A binder for this site had to satisfy two kinds of chemistry at once. The mostly helical surface mixed leucines and other nonpolar residues, which favor burial, with arginines, lysines and a glutamate, which are costly to remove from water without a polar partner. The target was a nucleotidyltransferase from Candidatus Jorgensenbacteria, possibly a single domain of it, and the binder was a nanobody. All structures and binding effects described here were computed, not observed.

Target sequence: MLCQAYLIRIKNHWRVLKEVMAVEPTPINKDSAIQRFELTYELAWKSTKAYLLREKDVIAPTPRDSFLEAFRARIIKDNPGWIKMGRDRNITSHTYDENIADKVYENIKGYIVLFEELKNAIEK

Starting nanobody: QVQLQESGGGLVQAGGSLRLSCAASGNIDNIFETGWYRQAPGKEREFVASIYRSGITDYADSVKGRFTISRDNAKNTVYLQMNSLKPEDTAVYYCAVADYYRGSTSSGPDYWGQGTQVTVSS

Folding the sequences together gives this model.
Amino acid sequence: MLCQAYLIRIKNHWRVLKEVMAVEPTPINKDSAIQRFELTYELAWKSTKAYLLREKDVIAPTPRDSFLEAFRARIIKDNPGWIKMGRDRNITSHTYDENIADKVYENIKGYIVLFEELKNAIEK
Amino acid sequence: QVQLQESGGGLVQAGGSLRLSCAASGNIDNIFETGWYRQAPGKEREFVASIYRSGITDYADSVKGRFTISRDNAKNTVYLQMNSLKPEDTAVYYCAVADYYRGSTSSGPDYWGQGTQVTVSS
């Protein structure tokens, strides 16, 4: 069951992300949090894609499509954070900049809440 | 376009060990995740383990502590070390790769190997 396999993994990494964000924000810990955010983001949109196909017979081939269709299907609420996290994910993959990393790190607290919303909705 | 070749399957007695290999070739620069899945006769394909580009790993509960996934970047090869094998581990094992974002209609991993049989006898 590929959709459920993604769900198990997103739940695990969402929990780890919360734990990493609770420790002192040293440079090493911030880098760890960003890596965990990137992983969780990839799993989130891929699990949403799988859920939409299985449960709604909807094809959502991109991260943007996955979250848009999830909103249309009332799986998640309309929240600008879904678009913002995609931008943060793309920025961290294209450049290494400590100022950008610090800004992304500060945004992760809000993204954890969105990942929880998604996780709970896919779980039912 | 990623080609995956599994190897290392075979017959082993319960309690034994096997090491599976998954060699990747083609356009491998965009790989997000390499994972192992297995399918026993009459059952659905299930997740076993994965390793992400970052080096972070995931395991199904049924294999935690017994299986270890690892990667040799120089050889573009991912390994699954399977210890303390049980008859319940008998299945065809598939290597699978998921890329970072691509405009894809697939709902799971983007590329699959052909599979390698693992049989664990009592």
């Amino acid at each position: 069951m590929l959709c459920q396999a993604y769900l198990i993994r997103i739940k695990n990494h969402w929990r780890v992300l919360k734990e990493v964000m609770a420790v002192e924000p040293t440079p090493i810990n911030k880098d760890s949090a960003i890596q965990r955010f990137e992983l969780t983001y990839e799993l989130a949109w891929k699990s949403t894609k799988a859920y939409l196909l299985r449960e709604k017979d909807v094809i959502a081939p991109t991260p943007r499509d996955s979250f848009l269709e999830a909103f249309r299907a009332r799986i998640i609420k309309d929240n600008p954070g879904w678009i913002k996290m995609g931008r943060d994910r793309n920025i961290t993959s294209h450049t290494y900049d400590e100022n950008i990393a610090d800004k992304v790190y500060e945004n992760i607290k809000g993204y954890i809440v969105l990942f929880e919303e998604l996780k709970n909705a896919i779980e039912k | 376009q990623v080609q995956l070749q599994e190897s290392g399957g075979g017959l082993v007695q319960a309690g034994g060990s096997l090491r599976l290999s998954c060699a990747a070739s083609g356009n491998i620069d965009n790989i997000f995740e390499t994972g192992w899945y297995r399918q026993a006769p009459g059952k659905e394909r299930e997740f076993v383990a994965s390793i992400y580009r970052s080096g972070i790993t995931d395991y199904a509960d049924s294999v935690k502590g017994r299986f270890t996934i690892s990667r040799d970047n120089a050889k573009n090869t991912v390994y699954l070390q399977m210890n303390s094998l049980k008859p319940e581990d008998t299945a065809v094992y598939y290597c699978a790769v998921a890329d970072y974002y691509r405009g894809s209609t697939s709902s799971g991993p983007d590329y699959w190997g052909q599979g390698t049989q693992v049989t664990v006898s009592s």

Numbering ran sequentially along each chain, without an antibody scheme. Every mutation was in the binder, and each design was built on and compared with the best so far, called the reference.

At the start, binder Phe32 in CDR1 and Tyr52 and Ile56 in CDR2 gathered around target Leu39. Binder Glu33 formed a salt bridge with target Arg9, while the CDR3 backbone hydrogen-bonded to target Lys46 and Lys49.

## Design 1: position 107

The mutation p.Ser107Phe replaced a CDR3 serine lying against target Ala50 and Leu53. The design ranked far lower, and no reliable binding arrangement emerged. Although those neighbors were nonpolar, there was probably too little room for a ring.

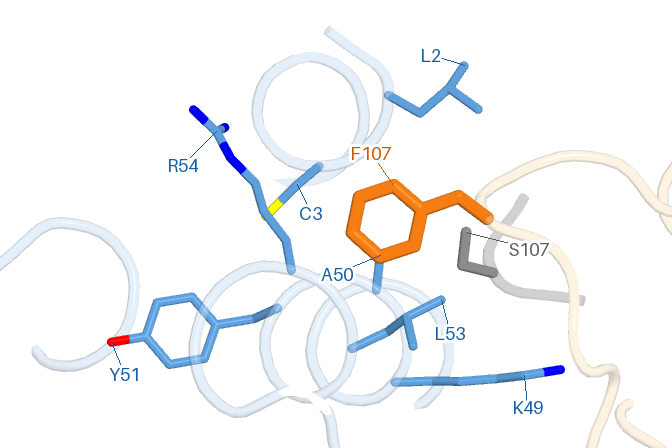
p.Ser107Phe beside target Ala50 and Leu53, with the old side chain gray, the new one orange and target residues blue. Only one of the repeated predictions is pictured each time, with dashes for its possible hydrogen bonds; the text goes by what most predictions agree on, which may be fewer bonds.

## Design 2: positions 58 and 107

In p.Asp58Glu/p.Ser107Thr, the same serine changed along with a CDR2 aspartate that rested on target Arg9 and hydrogen-bonded to target His13. Predicted affinity fell steeply, and the complex could not be modelled with confidence. Each mutation added just one carbon, suggesting a close fit at one or both positions.

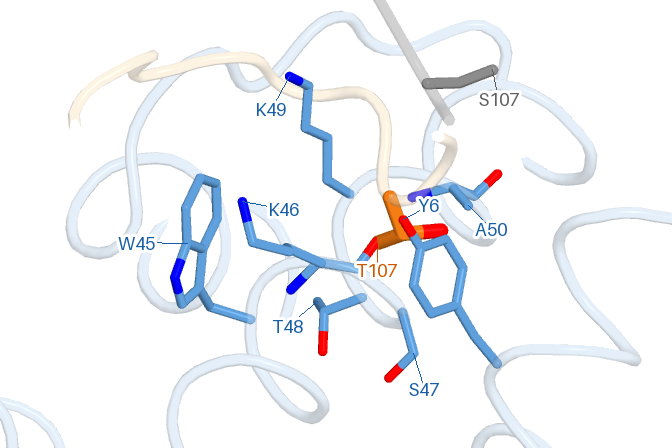
p.Ser107Thr near target Lys46, Lys49 and Ala50.

## Design 3: positions 54 and 58

Next, p.Ser54Arg/p.Asp58Glu paired that aspartate mutation with the replacement of a CDR2 serine grazing target Gln35. Predicted binding was greatly reduced, leaving the nanobody's placement uncertain. Glu58 was shared with the previous design and might have overreached its partners, but it was never tested alone.

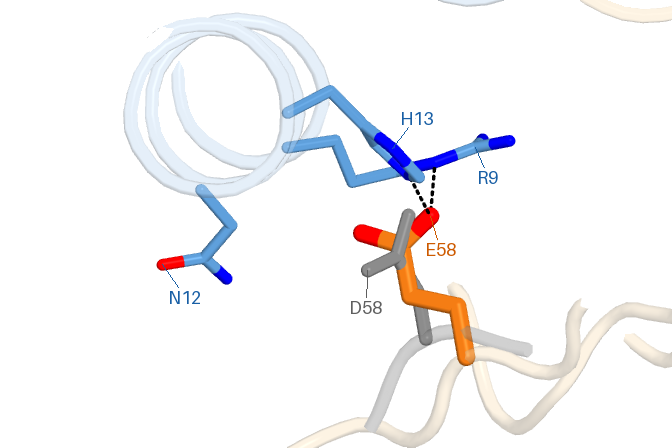
p.Asp58Glu with target Arg9, Asn12 and His13.

## Design 4: positions 101 and 106

Both mutations of p.Tyr101Glu/p.Ser106Thr lay in CDR3. The tyrosine had covered target Thr62 and Pro63, and the serine's backbone had hydrogen-bonded to target Lys49. This design ranked higher and became the reference.

Glu101 retained the Pro63 contact, and Thr106 kept the backbone bond. An acid may have suited the nearby lysines, or threonine's branch may have steadied the loop; the two effects could not be separated.

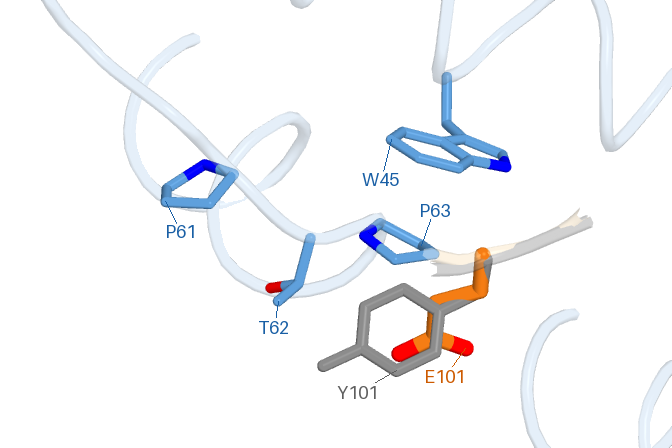
p.Tyr101Glu with target Trp45, Pro61, Thr62 and Pro63.

## Design 5: positions 103 and 106

With p.Gly103Phe/p.Thr106Tyr, rings replaced a CDR3 glycine that brushed target Pro61 and the threonine whose backbone held target Lys49. The result was expected to be a much weaker binder and had no dependable docked structure. Either ring could have crowded the loop.

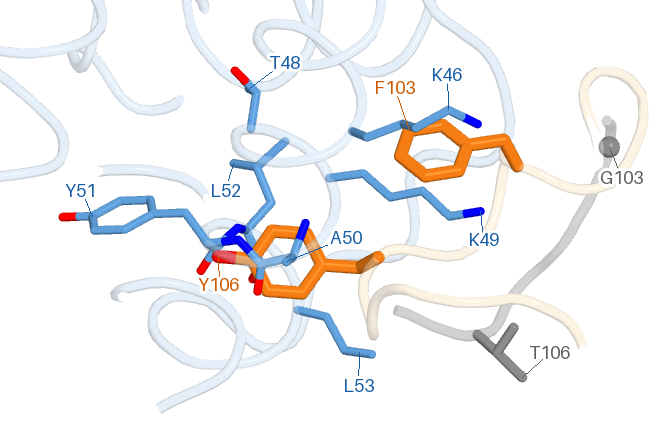
p.Gly103Phe/p.Thr106Tyr near target Lys49, Ala50 and Leu53.

## Design 6: position 102

The CDR3 arginine replaced in p.Arg102Ser made only glancing contact with target Trp45 and Pro61. Predicted affinity rose, and the mutation was carried forward.

Ser102 had no persistent target contact, so new packing did not explain the gain. Removing a flexible positive side chain near target Lys49 may have relieved repulsion.

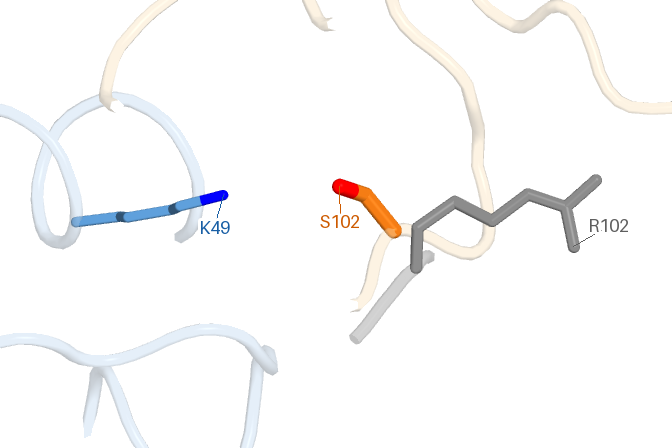
p.Arg102Ser near target Lys49.

## Design 7: position 108

The mutation p.Gly108Asp added a side chain where CDR3 skimmed target Leu2 and Tyr6. It ranked lower than the reference.

Asp108 packed against both and hydrogen-bonded to Tyr6, while binder Ser102 gained a hydrogen bond to target Lys49. However, the backbone bonds from binder Ser104 and Thr106 to that lysine disappeared, as did binder Thr105's contact with target Ile59. The local gains apparently came at the cost of the loop's fit.

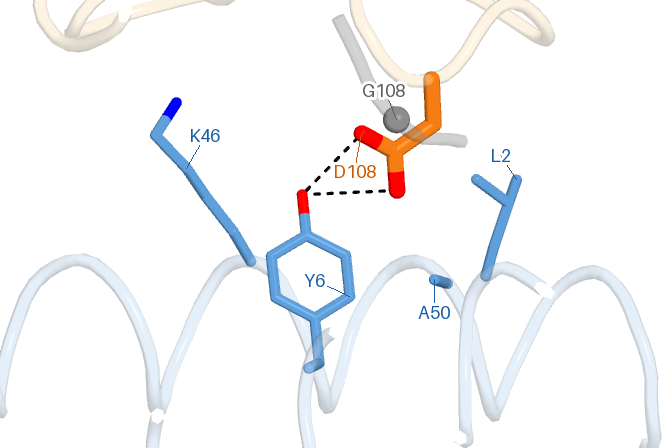
p.Gly108Asp with target Leu2 and Tyr6.

## Design 8: positions 104 and 107

Two CDR3 serines changed in p.Ser104Gly/p.Ser107Glu, the first bonded through its backbone to target Lys49 and the second resting on target Ala50. Predicted binding dropped sharply, with no convincing complex. Glycine could have loosened the loop, or glutamate could have been too long and polar for its surroundings.

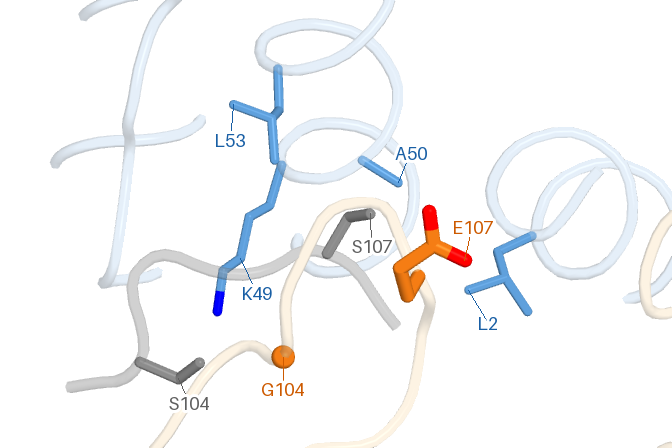
p.Ser104Gly/p.Ser107Glu near target Lys49, Ala50 and Leu53.

## Design 9: positions 50 and 52

In CDR2, p.Ser50Met/p.Tyr52Gln replaced a serine hydrogen-bonded to target Arg9 and a tyrosine lying on target Leu39 and Leu43. The design ranked far lower and could not be placed reliably. A hydroxyl partner for the arginine and an aromatic cover for the leucines were removed together, and either loss might have sufficed.

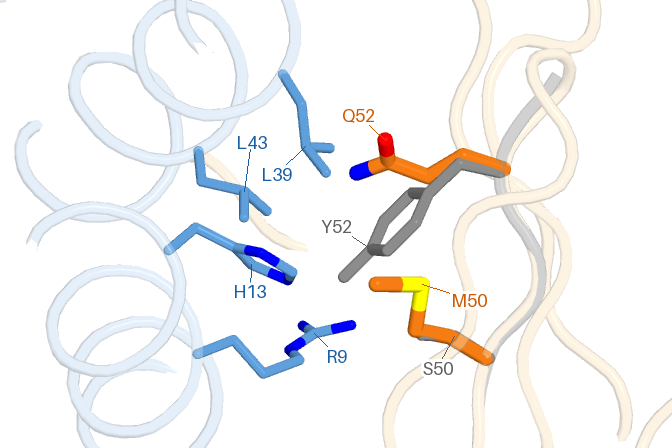
p.Ser50Met/p.Tyr52Gln near target Arg9, Leu39 and Leu43.

## Design 10: position 58

The mutation p.Asp58Arg reversed a charge beside target Arg9, where the reference's aspartate hydrogen-bonded to target Asn12 and His13. Predicted affinity fell greatly, and the binding mode became uncertain. A long cation probably fitted this polar cluster poorly and repelled Arg9.

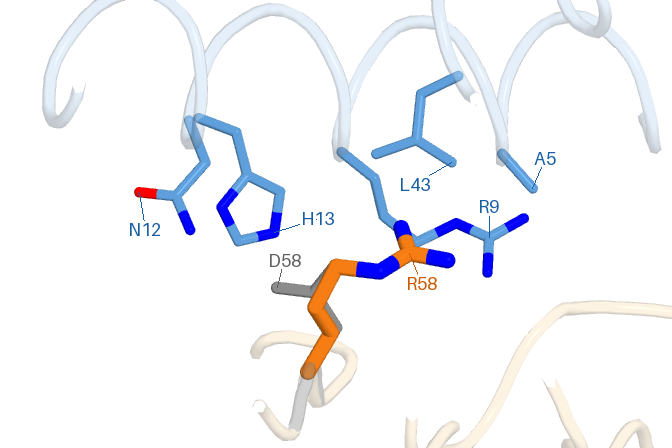
p.Asp58Arg near target Arg9, Asn12 and His13.

## Design 11: positions 105 and 107

The pair p.Thr105Ser/p.Ser107Asp altered CDR3 residues resting on target Ile59 and Ala50, respectively. Predicted binding was reduced.

Asp107 still met Ala50, but Ser105 only brushed target Leu53 and Ile59. Target Lys49 gained a hydrogen bond from binder Ser102 and lost its bond to binder Thr106's backbone. Losing threonine's methyl group or placing a charge against alanine could each have been responsible.

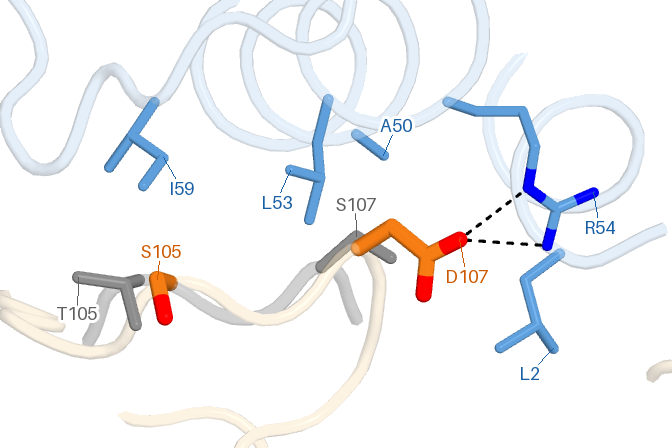
p.Thr105Ser/p.Ser107Asp with target Ala50, Leu53 and Ile59.

## Design 12: position 58

With p.Asp58Gln, a neutral amide replaced the acid facing target Arg9, Asn12 and His13. A much weaker binder was predicted, again without a trustworthy complex. Taken with the glutamate and arginine designs, this suggested that aspartate's short reach mattered, probably along with its charge.

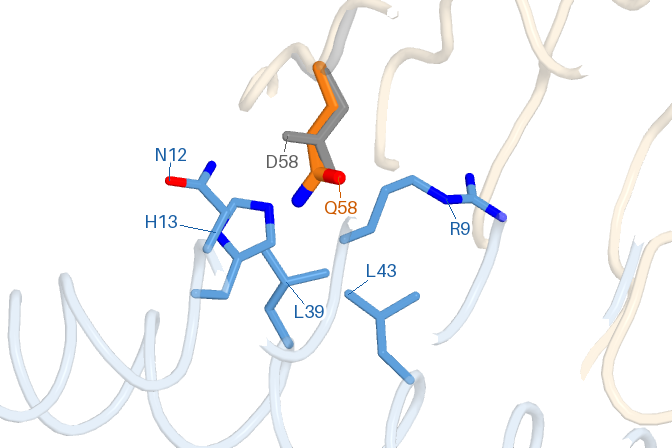
p.Asp58Gln near target Arg9, Asn12 and His13.

## Design 13: position 54

The mutation p.Ser54Thr added a methyl group to the serine that now lay against target Gln35. Predicted binding was essentially unchanged, and the reference stayed.

Thr54 made the same contact, although binder Ser50 lost its hydrogen bond to target Arg9. The methyl group apparently reached nothing new.

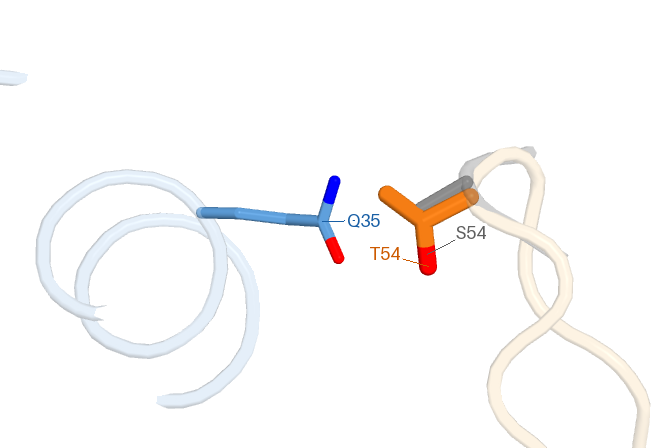
p.Ser54Thr with target Gln35.

## Design 14: position 103

In p.Gly103Tyr, only the glycine skimming target Pro61 changed. The design ranked far lower.

Tyr103 did settle against target Thr62, so the new contact did not account for the decline. Glycine permits backbone angles that are unfavorable for other residues, and the loop may have needed them, which would also fit the Phe103 design.

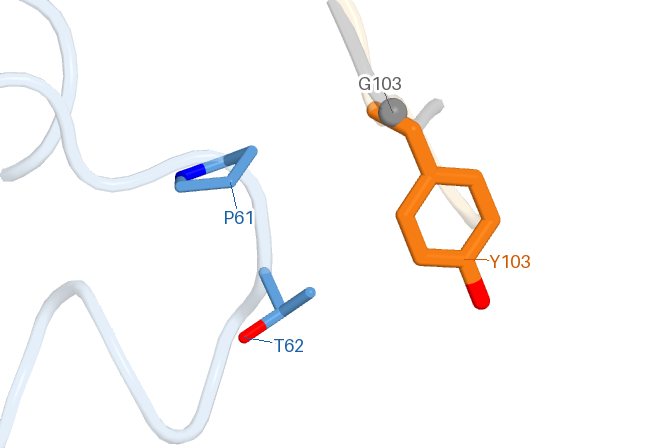
p.Gly103Tyr with target Pro61 and Thr62.

## Design 15: positions 50 and 58

The pair p.Ser50Asp/p.Asp58Arg changed two neighbors of target Arg9: the serine hydrogen-bonded to it and the aspartate packed against it. Predicted affinity fell steeply, and no clear binding arrangement remained. An acid at position 50 did not rescue Arg58, but its own effect remained unknown.

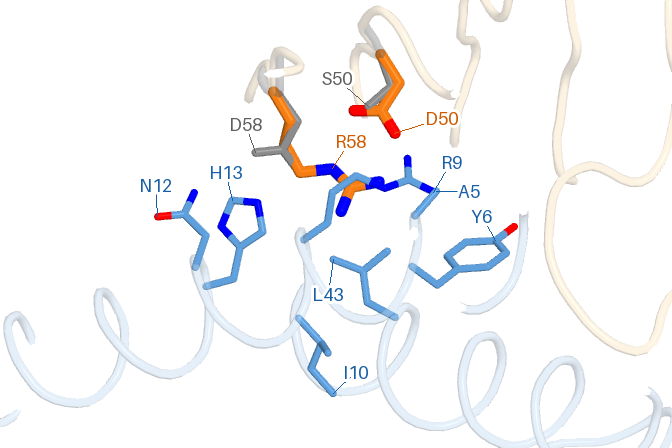
p.Ser50Asp/p.Asp58Arg near target Arg9, Asn12 and His13.

## Design 16: positions 33 and 106

In p.Glu33Trp/p.Thr106Leu, nonpolar residues replaced the CDR1 glutamate paired with target Arg9 and the threonine backbone-bonded to target Lys49. Predicted binding was severely reduced, and the model of the complex was unreliable. Losing the salt bridge was a plausible cause, though either residue's bulk could have contributed.

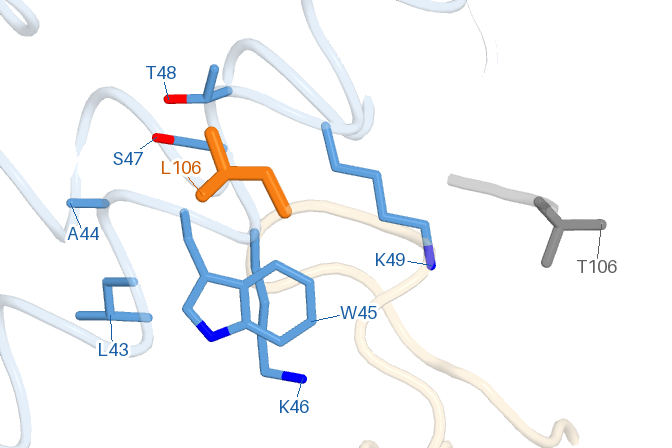
p.Thr106Leu near target Lys46 and Lys49.

## Design 17: positions 34 and 54

The pair p.Thr34Met/p.Ser54Met changed a CDR1 threonine with no lasting target contact and the serine against target Gln35. The design was expected to be a stronger binder and became the reference.

Met54 kept Gln35 and also reached target Leu39, plausibly extending the nonpolar contact with a side chain longer than threonine and, unlike arginine, uncharged. Met34 stayed off the target but might have helped within the nanobody, so neither mutation earned sole credit.

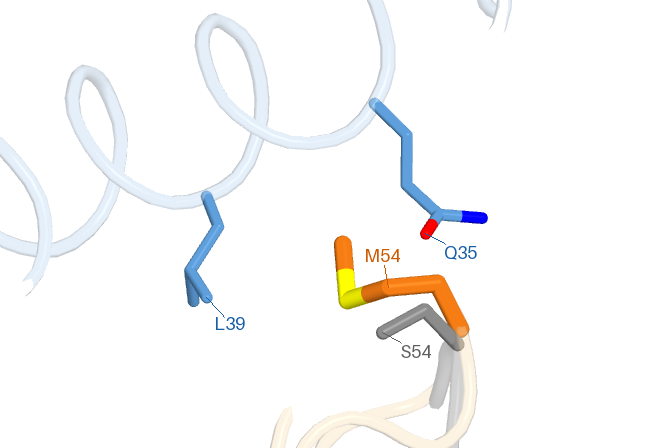
p.Ser54Met with target Gln35 and Leu39.

## Design 18: positions 105 and 106

In p.Thr105Asp/p.Thr106Ser, the first threonine had rested on target Ile59 and the second had backbone-bonded to target Lys49. Predicted affinity fell.

Asp105 stayed on Ile59, while Ser106 only grazed target Lys49 and Leu53. Binder Tyr37 and Ser104 gained hydrogen bonds to target Arg9 and Lys49, respectively, but binder Tyr100 lost its backbone bond to target Lys46. A charge against isoleucine, or a looser loop, may have outweighed the gains.

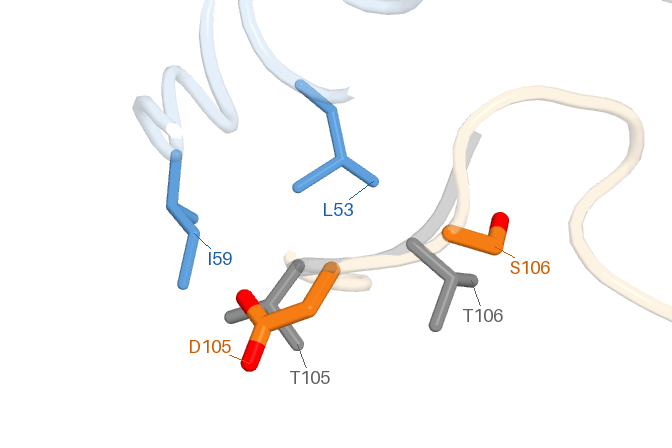
p.Thr105Asp/p.Thr106Ser with target Leu53 and Ile59.

## What the predictions favored

Design 17 was the best overall, carrying p.Thr34Met/p.Ser54Met/p.Tyr101Glu/p.Arg102Ser/p.Ser106Thr. It ranked far higher than the starting nanobody, and its interface was predicted with confidence.

Final nanobody: QVQLQESGGGLVQAGGSLRLSCAASGNIDNIFEMGWYRQAPGKEREFVASIYRMGITDYADSVKGRFTISRDNAKNTVYLQMNSLKPEDTAVYYCAVADYESGSTTSGPDYWGQGTQVTVSS

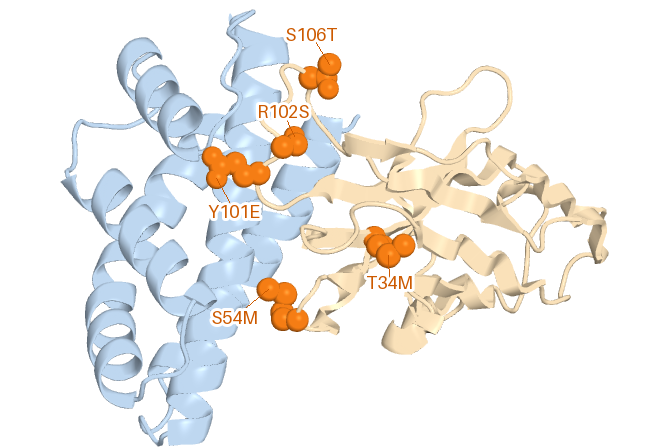
The final complex, with the target pale blue, the binder pale orange and side chains that differ from the start as orange spheres.

Around target Arg9 and His13, the predictions favored keeping a close-fitting polar network of binder Glu33, Ser50, Tyr52 and Asp58. The evidence was clearest for the short acid at position 58, since the others changed only in pairs. Target Leu39 and Leu43 suited nonpolar cover from binder Phe32 and Tyr52, with Ile56 and Met54 adding to it at Leu39. Framework Tyr37 and Phe47, never mutated, covered target Leu2 and Ala5.

Target Lys46 and Lys49 were held by the binder's backbone at positions 99, 100, 104 and 106, so CDR3 shape appeared to matter more than added contacts. The predictions favored glycine at 103 and 108, serine over arginine at 102, and small uncharged residues from 104 to 107. They argued against rings at 103 or 107, longer side chains at 58, and new contacts gained at the expense of the loop's backbone bonds.